Researcher: The target is the FAD-binding PCMH-type domain of the carbon monoxide dehydrogenase medium chain from Afipia carboxidovorans.

Target sequence: MIPGSFDYHRPKSIADAVALLTKLGEDARPLAGGHSLIPIMKTRLATPEHLVDLRDIGDLVGIREEGTDVVIGAMTTQHALIGSDFLAAKLPIIRETSLLIADPQIRYMGTIGGNAANGDPGNDMPALMQCLGAAYELTGPEGARIVAARDYYQGAYFTAIEPGELLTAIRIPVPPT

Starting minibinder: RKYGEGSYIFMFVKPKKVGGEDFYLALVAIFDSNDNYKAAYVVKVEDEERLKKILELSDKPDELDELLN

Here is the predicted structure of the unmutated complex.
């Protein structure tokens, strides 16, 4: 195998990432938690000519509250989800599920967006997000849109994402107690 | 009755193997008639009898909550 047949990009903003994905089209694939997940993803087809690594985009990381919603940036690691006292108070099921199912090495390096985005039926975040009534923020060349997690998954590895779009955040409604 | 009329359950049940241990992962959420999230459970289920009981209560929010709480 000859490594280096891929061009590797590390954009520093969502806008730059979307511009790259739009410009490069079908030849580019976004990475969330990148190289540490490659051996686990057994059903990957096509070797893209461009990899767009999202690790330097700070706006994709973090856990916050907006109104009654919990908003989790797509590049937030599963390790950070487990460590969040805010999430443990608001949505304890996230910590509990993550602790039950994640290999510790994968927990440390995986992101919630990487787990949710590609429609892998073996991943557990898709099921959890659908269970919780979550929605996904998708940002593309024509702006942002919201898609319910229950509408996003349309078959194994088949999702509602459109060309040039990037899953940027997960939104979970949690009414006050 | 803890939950009002029109309350419903959204549930996923999946087989898992983690660290050589086999179990079912049950993800359960309860919503009111306005689609507001009210409660959720993650349950590690190793006993087939317990799994059957959870599944039998999949349309009974109060009874399932009682079982899982």
């Amino acid at each position: 195998m000859i490594p280096g047949s891929f061009d590797y990009h590390r954009p520093k903003s969502i806008a730059d990432a979307v511009a790259l994905l739009t410009k490069l089209g079908e030849d580019a694939r976004p990475l969330a938690g990148g190289h540490s997940l490659i051996p686990i993803m057994k059903t990957r087809l096509a070797t893209p000519e461009h990899l767009v690594d999202l690790r330097d985009i700070g706006d994709l990381v973090g856990i916050r509250e907006e109104g009654t919603d919990v908003v989790i940036g797509a590049m937030t690691t599963q390790h950070a989800l487990i460590g969040s006292d805010f999430l443990a108070a608001k949505l304890p099921i996230i910590r509990e599920t993550s602790l039950l199912i994640a290999d510790p090495q994968i927990r440390y390096m995986g992101t919630i967006g990487g787990n949710a985005a590609n429609g892998d039926p073996g991943n557990d975040m898709p099921a959890l997000m659908q269970c919780l009534g979550a929605a996904y923020e998708l940002t593309g060349p024509e702006g942002a849109r919201i898609v319910a997690a229950r509408d996003y998954y349309q078959g194994a590895y088949f999702t509602a994402i459109e060309p040039g779009e990037l899953l940027t955040a997960i939104r979970i409604p949690v009414p006050p107690t | 009755r803890k939950y009002g009329e029109g309350s419903y359950i959204f549930m996923f049940v999946k087989p898992k193997k983690v660290g050589g241990e086999d179990f079912y992962l049950a993800l359960v959420a309860i919503f009111d008639s306005n689609d507001n999230y009210k409660a959720a459970y993650v349950v590690k289920v190793e006993d087939e009898e317990r799994l059957k009981k959870i599944l039998e209560l999949s349309d009974k929010p109060d009874e399932l909550d009682e079982l899982l709480n």

Modeller: Every structure here is predicted, and every binding outcome is inferred from those structures rather than measured.

Researcher: What does K14R+D59T do? Binder K14, on strand 1, forms a salt bridge with target D124 and hydrogen-bonds to the N123 backbone. Binder loop residue D59 has no lasting contact.

Modeller: Predicted binding is weaker, with no reliable placement on the target. Arginine keeps the charge, but its broader tip may fit poorly. The starting binder remains the incumbent.

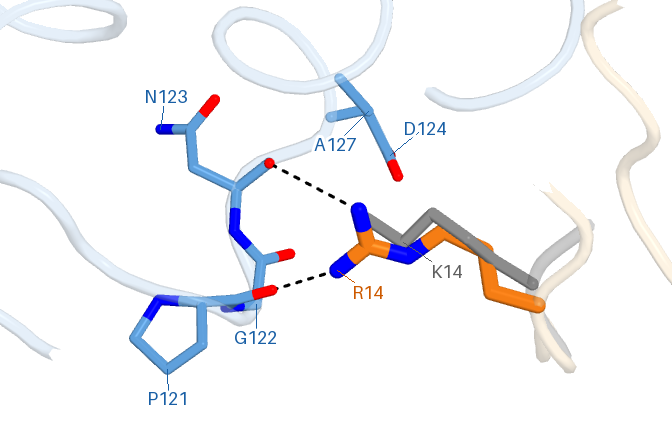
K14R beside target N123 and D124, with the old side chain gray, the new one orange and target residues blue. Each close-up shows one of several predicted models, with close polar atoms joined by dashes; the discussion ignores those that don't recur across predictions.

Researcher: And F10Y+A29Y+A40Q+V42L, across the binder's strands? F10 touches target Q130, C131 and R150, and A29 touches C131. A40 and V42 meet target I93, with V42 also reaching E96, T97 and L100.

Modeller: It ranks far lower, and its pose is uncertain. Every side chain grows, so crowding is plausible, though no single change can be blamed.

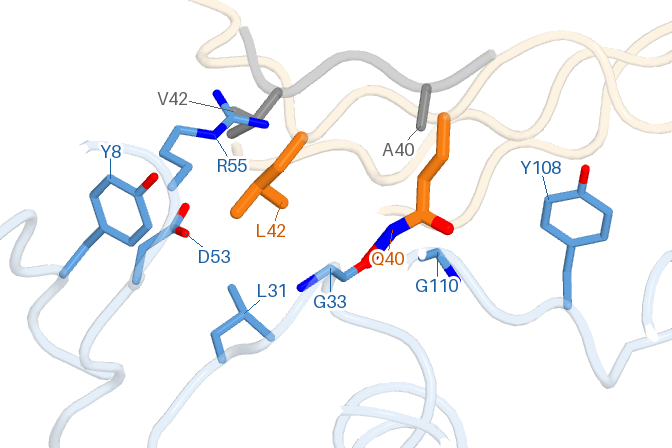
V42L+A40Q near target Y8, R55 and Y108, with the old binder superimposed on the new pose.

Researcher: What about V28F+F31W+Y37L+K44V? On strand 2, V28 grazes target C131 and F31 meets L132. Binder loop residue Y37 contacts target L91, L132 and V174, while K44 on strand 3 touches target L100.

Modeller: Predicted binding is greatly reduced, and no dependable pose emerges. Reshaping several nonpolar contacts together may spoil the fit.

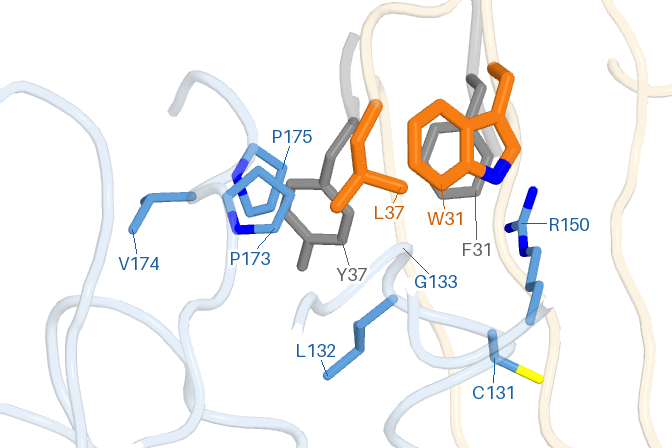
Y37L+F31W with target L132, P173 and V174.

Researcher: How does Y8E+K16Y+A29F fare? On strand 1, Y8 brushes target R150, and K16 lies against target I101 while pairing with D124. Binder A29 faces target C131.

Modeller: It is expected to be a much weaker binder, with its placement unresolved. Tyrosine cannot keep the salt bridge, and phenylalanine may be too large opposite C131.

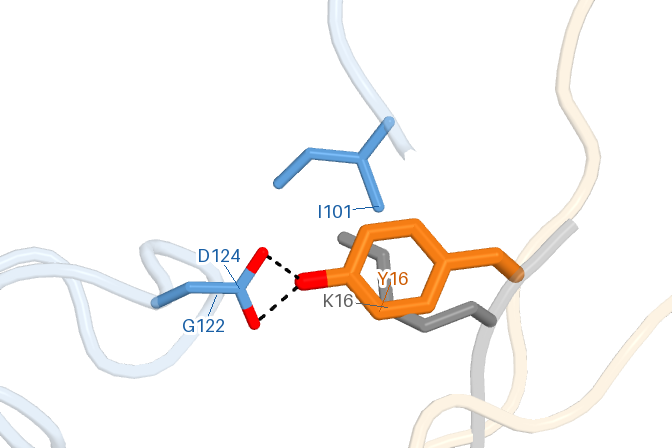
K16Y with target I101, G122 and D124.

Researcher: What follows from A29G+Y41K? Binder A29 rests on target C131, and Y41, on strand 3, skims target I93.

Modeller: Predicted binding is much stronger, making this the incumbent. G29 and K41 touch those same partners only lightly. Binder Y8 gains a hydrogen bond to target R150, L25 reaches target L100, and F31 shifts from target L132 to G133, while the binder's N36 and Y37 lose contacts. Removing alanine's methyl may let the sheet settle differently, though Y41K could contribute.

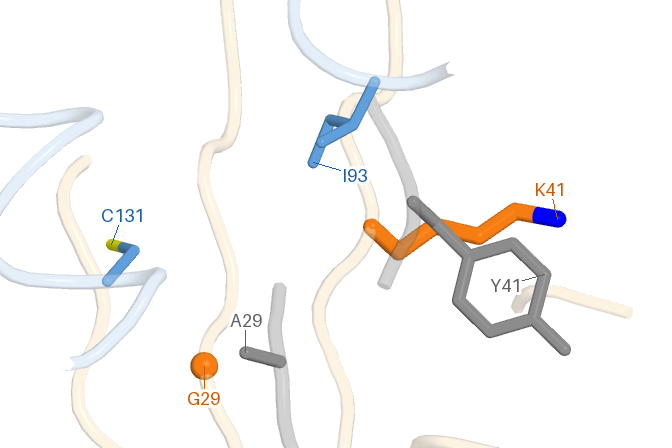
A29G+Y41K with target I93 and C131.

Researcher: And F31D+Y37M+A39F+A40N? Binder F31 now contacts target G133 and R150, and Y37 contacts target L132, P173 and P175. On strand 3, A39 and A40 graze target C131, with A40 also brushing I93 and L132.

Modeller: This design ranks far lower and lacks a trustworthy pose. Losing aromatic rings and bringing polar groups to a largely nonpolar patch may both be costly.

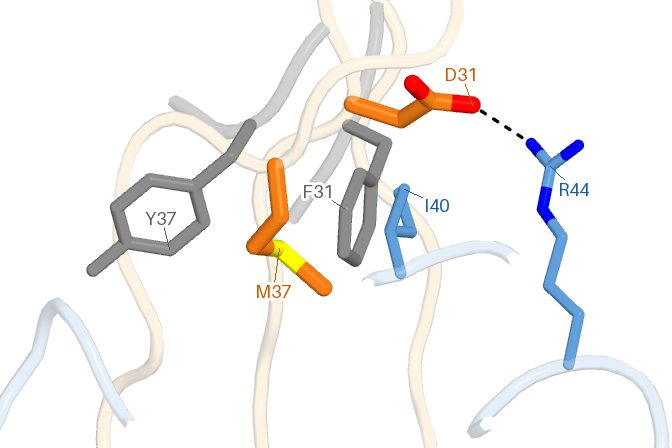
Y37M+F31D near target I40 and R44, with the old binder overlaid on the new pose.

Researcher: What about F10D+Y37P+K38L? Binder F10 lies against target Q130, C131 and R150, and Y37 against L132, P173 and P175. K38, on strand 3, just reaches target P175.

Modeller: Predicted binding is improved, and these changes carry forward. D10 only grazes target Q130 and C131, P37 sits against L132 and P173, and L38 brushes P175. Binder D35 gains a salt bridge with target R150, perhaps because removing the F10 ring frees that arginine.

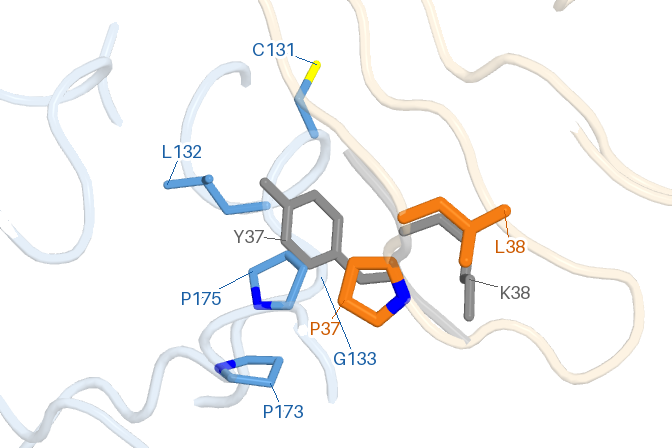
Y37P+K38L with target L132, P173 and P175.

Researcher: How about G4P+D10I+D62S+L67F? Binder D10 has those light contacts, while G4 in a loop and D62 and L67 on helix 2 have no persistent ones.

Modeller: It ranks slightly higher and becomes the incumbent. I10 touches target Q130 and C131 just as lightly. Elsewhere, binder V18 gains target A102, the G19 backbone hydrogen-bonds to target D103, and D35 rests against R150, although P37 loses L132. The changed residues' own contacts do not explain the small gain.

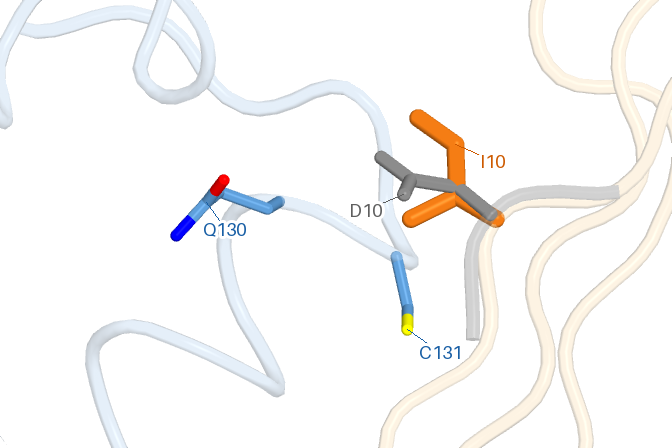
D10I with target Q130 and C131.

Researcher: What happens with V18F+F31L+P37Y? V18, on strand 1, touches target A102 and D103. Binder F31 meets target C131 and G133, and P37 meets P173.

Modeller: Predicted binding is much weaker. F18 spreads over target L100 through D103, and Y37 reaches L91 and L132, but L31 makes only glancing contact. The hydrogen bonds from binder Y8 and G19 disappear, as does L25's contact with target L100. The added rings may push the sheet out of position.

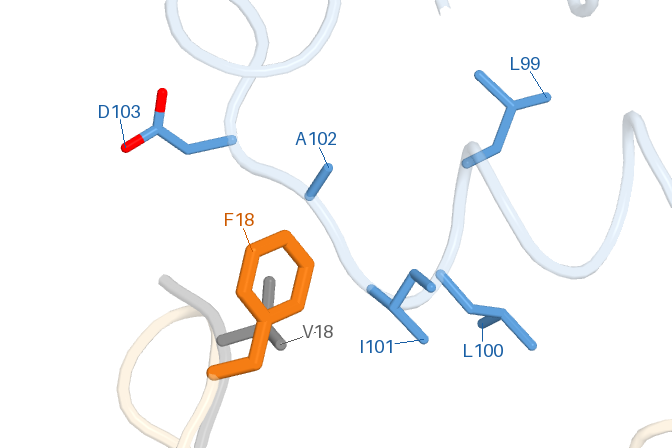
V18F with target L100, I101, A102 and D103.

Researcher: And G19K+D59T+F67Y? Binder G19, in a loop, bonds to target D103 through its backbone. Neither D59 nor F67 consistently touches the target.

Modeller: Predicted binding is essentially unchanged, so the incumbent stays. K19 lies against target D103 and P104, and binder V18 gains target I101. The lost hydrogen bond and lysine's proximity to the positive target R107 may offset those additions.

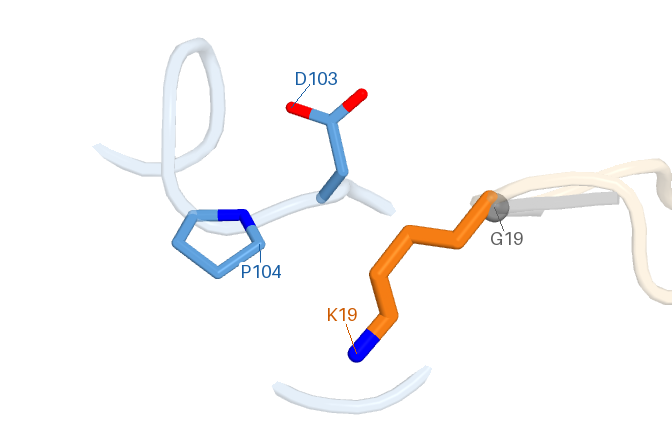
G19K with target D103 and P104.

Researcher: What does A39Y+L55I do? Binder A39 skims target C131 and P175, while L55, on helix 1, has no stable contact.

Modeller: It ranks about level and is not kept. Y39 makes the same faint contacts, suggesting the ring adds little to the interface. Elsewhere, binder P37 gains contacts while G19 and K44 lose theirs.

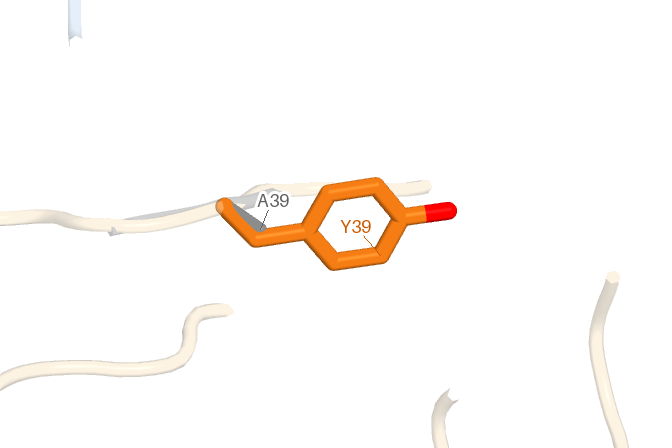
A39Y, with no target residue near enough to draw.

Researcher: What about I10F+P37Y, restoring the starting residues? Binder I10 brushes target Q130 and C131, and P37 rests on target P173.

Modeller: That is expected to be a weaker binder. F10 again covers target Q130, C131 and R150, and Y37 covers L132, P173 and P175. However, binder D35 loses its salt bridge to R150, and K14 its hydrogen bond to target N123. This fits the idea that F10 competes with D35 for the arginine, though position 37 changes too.

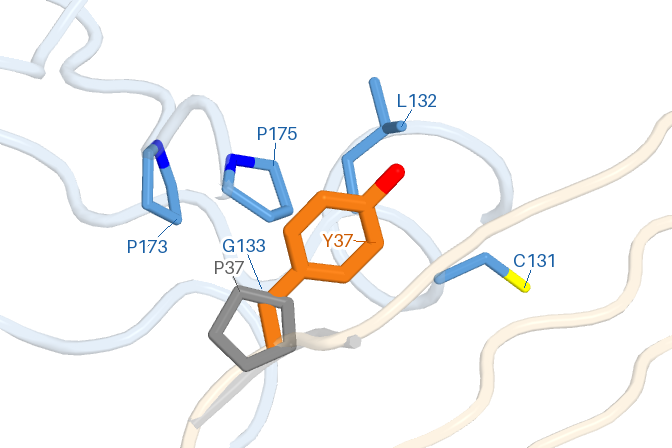
P37Y with target L132, P173 and P175.

Researcher: And K14N+V28I+N34K+K53R? Binder K14 engages target N123 and D124, and V28 grazes target C131. N34 in a loop and K53 on helix 1 make no regular contact.

Modeller: Predicted binding is about the same, leaving the incumbent in place. N14 hydrogen-bonds to target D124, which binder L25 now also touches, while V18 loses target A102 and G19 its bond to D103. A compact polar group can apparently stand in for lysine here.

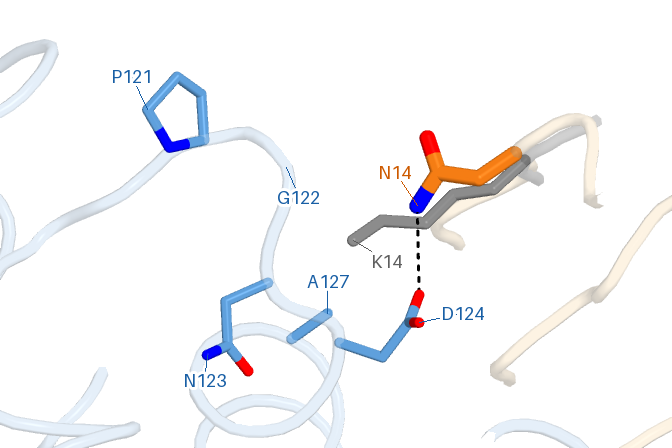
K14N with target N123, D124 and A127.

Researcher: How does G29M+F31S fare? On strand 2, G29 lightly touches target C131, and F31 lies against target C131 and G133.

Modeller: Predicted binding is sharply reduced, with no convincing pose. Methionine may crowd C131, while serine gives up the ring's nonpolar contact. Either could account for the drop.

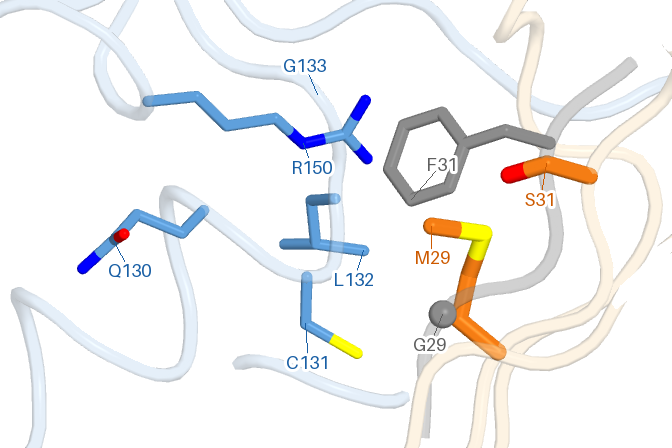
F31S+G29M with target C131, L132 and G133.

Researcher: Which design ranks highest overall?

Modeller: The incumbent carrying G4P+F10I+A29G+Y37P+K38L+Y41K+D62S+L67F. Its predicted binding is far stronger than the starting binder's, and its interface is modelled with confidence.

Final sequence: RKYPEGSYIIMFVKPKKVGGEDFYLALVGIFDSNDNPLAAKVVKVEDEERLKKILELSDKPSELDEFLN

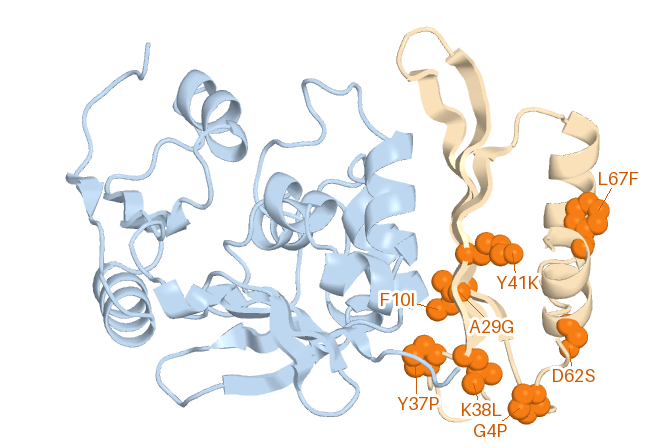
The whole final complex, with the target pale blue, the binder pale orange and side chains that differ from the start as orange spheres.

Researcher: What does this target want from a binder?

Modeller: The predictions favor a sheet with a nonpolar face. Binder F12, L25, L27 and V42 cover the target's helical surface, including I93, L100, I101, A127 and L128. Opposite target C131, they favor glycine at binder position 29, with F31 alongside.

Polar contacts surround that face. Binder K14 and K16 pair with target D124, Y8 and D35 engage target R150, and the G19 backbone meets target D103. Asparagine appears tolerated at position 14, and isoleucine at 10 with proline at 37 is preferred to aromatic rings at both.

The predictions argue against enlarging position 29, replacing F31, or adding bulk that costs the surrounding hydrogen bonds and salt bridges. Because the changes come in groups, each single-position preference remains an inference.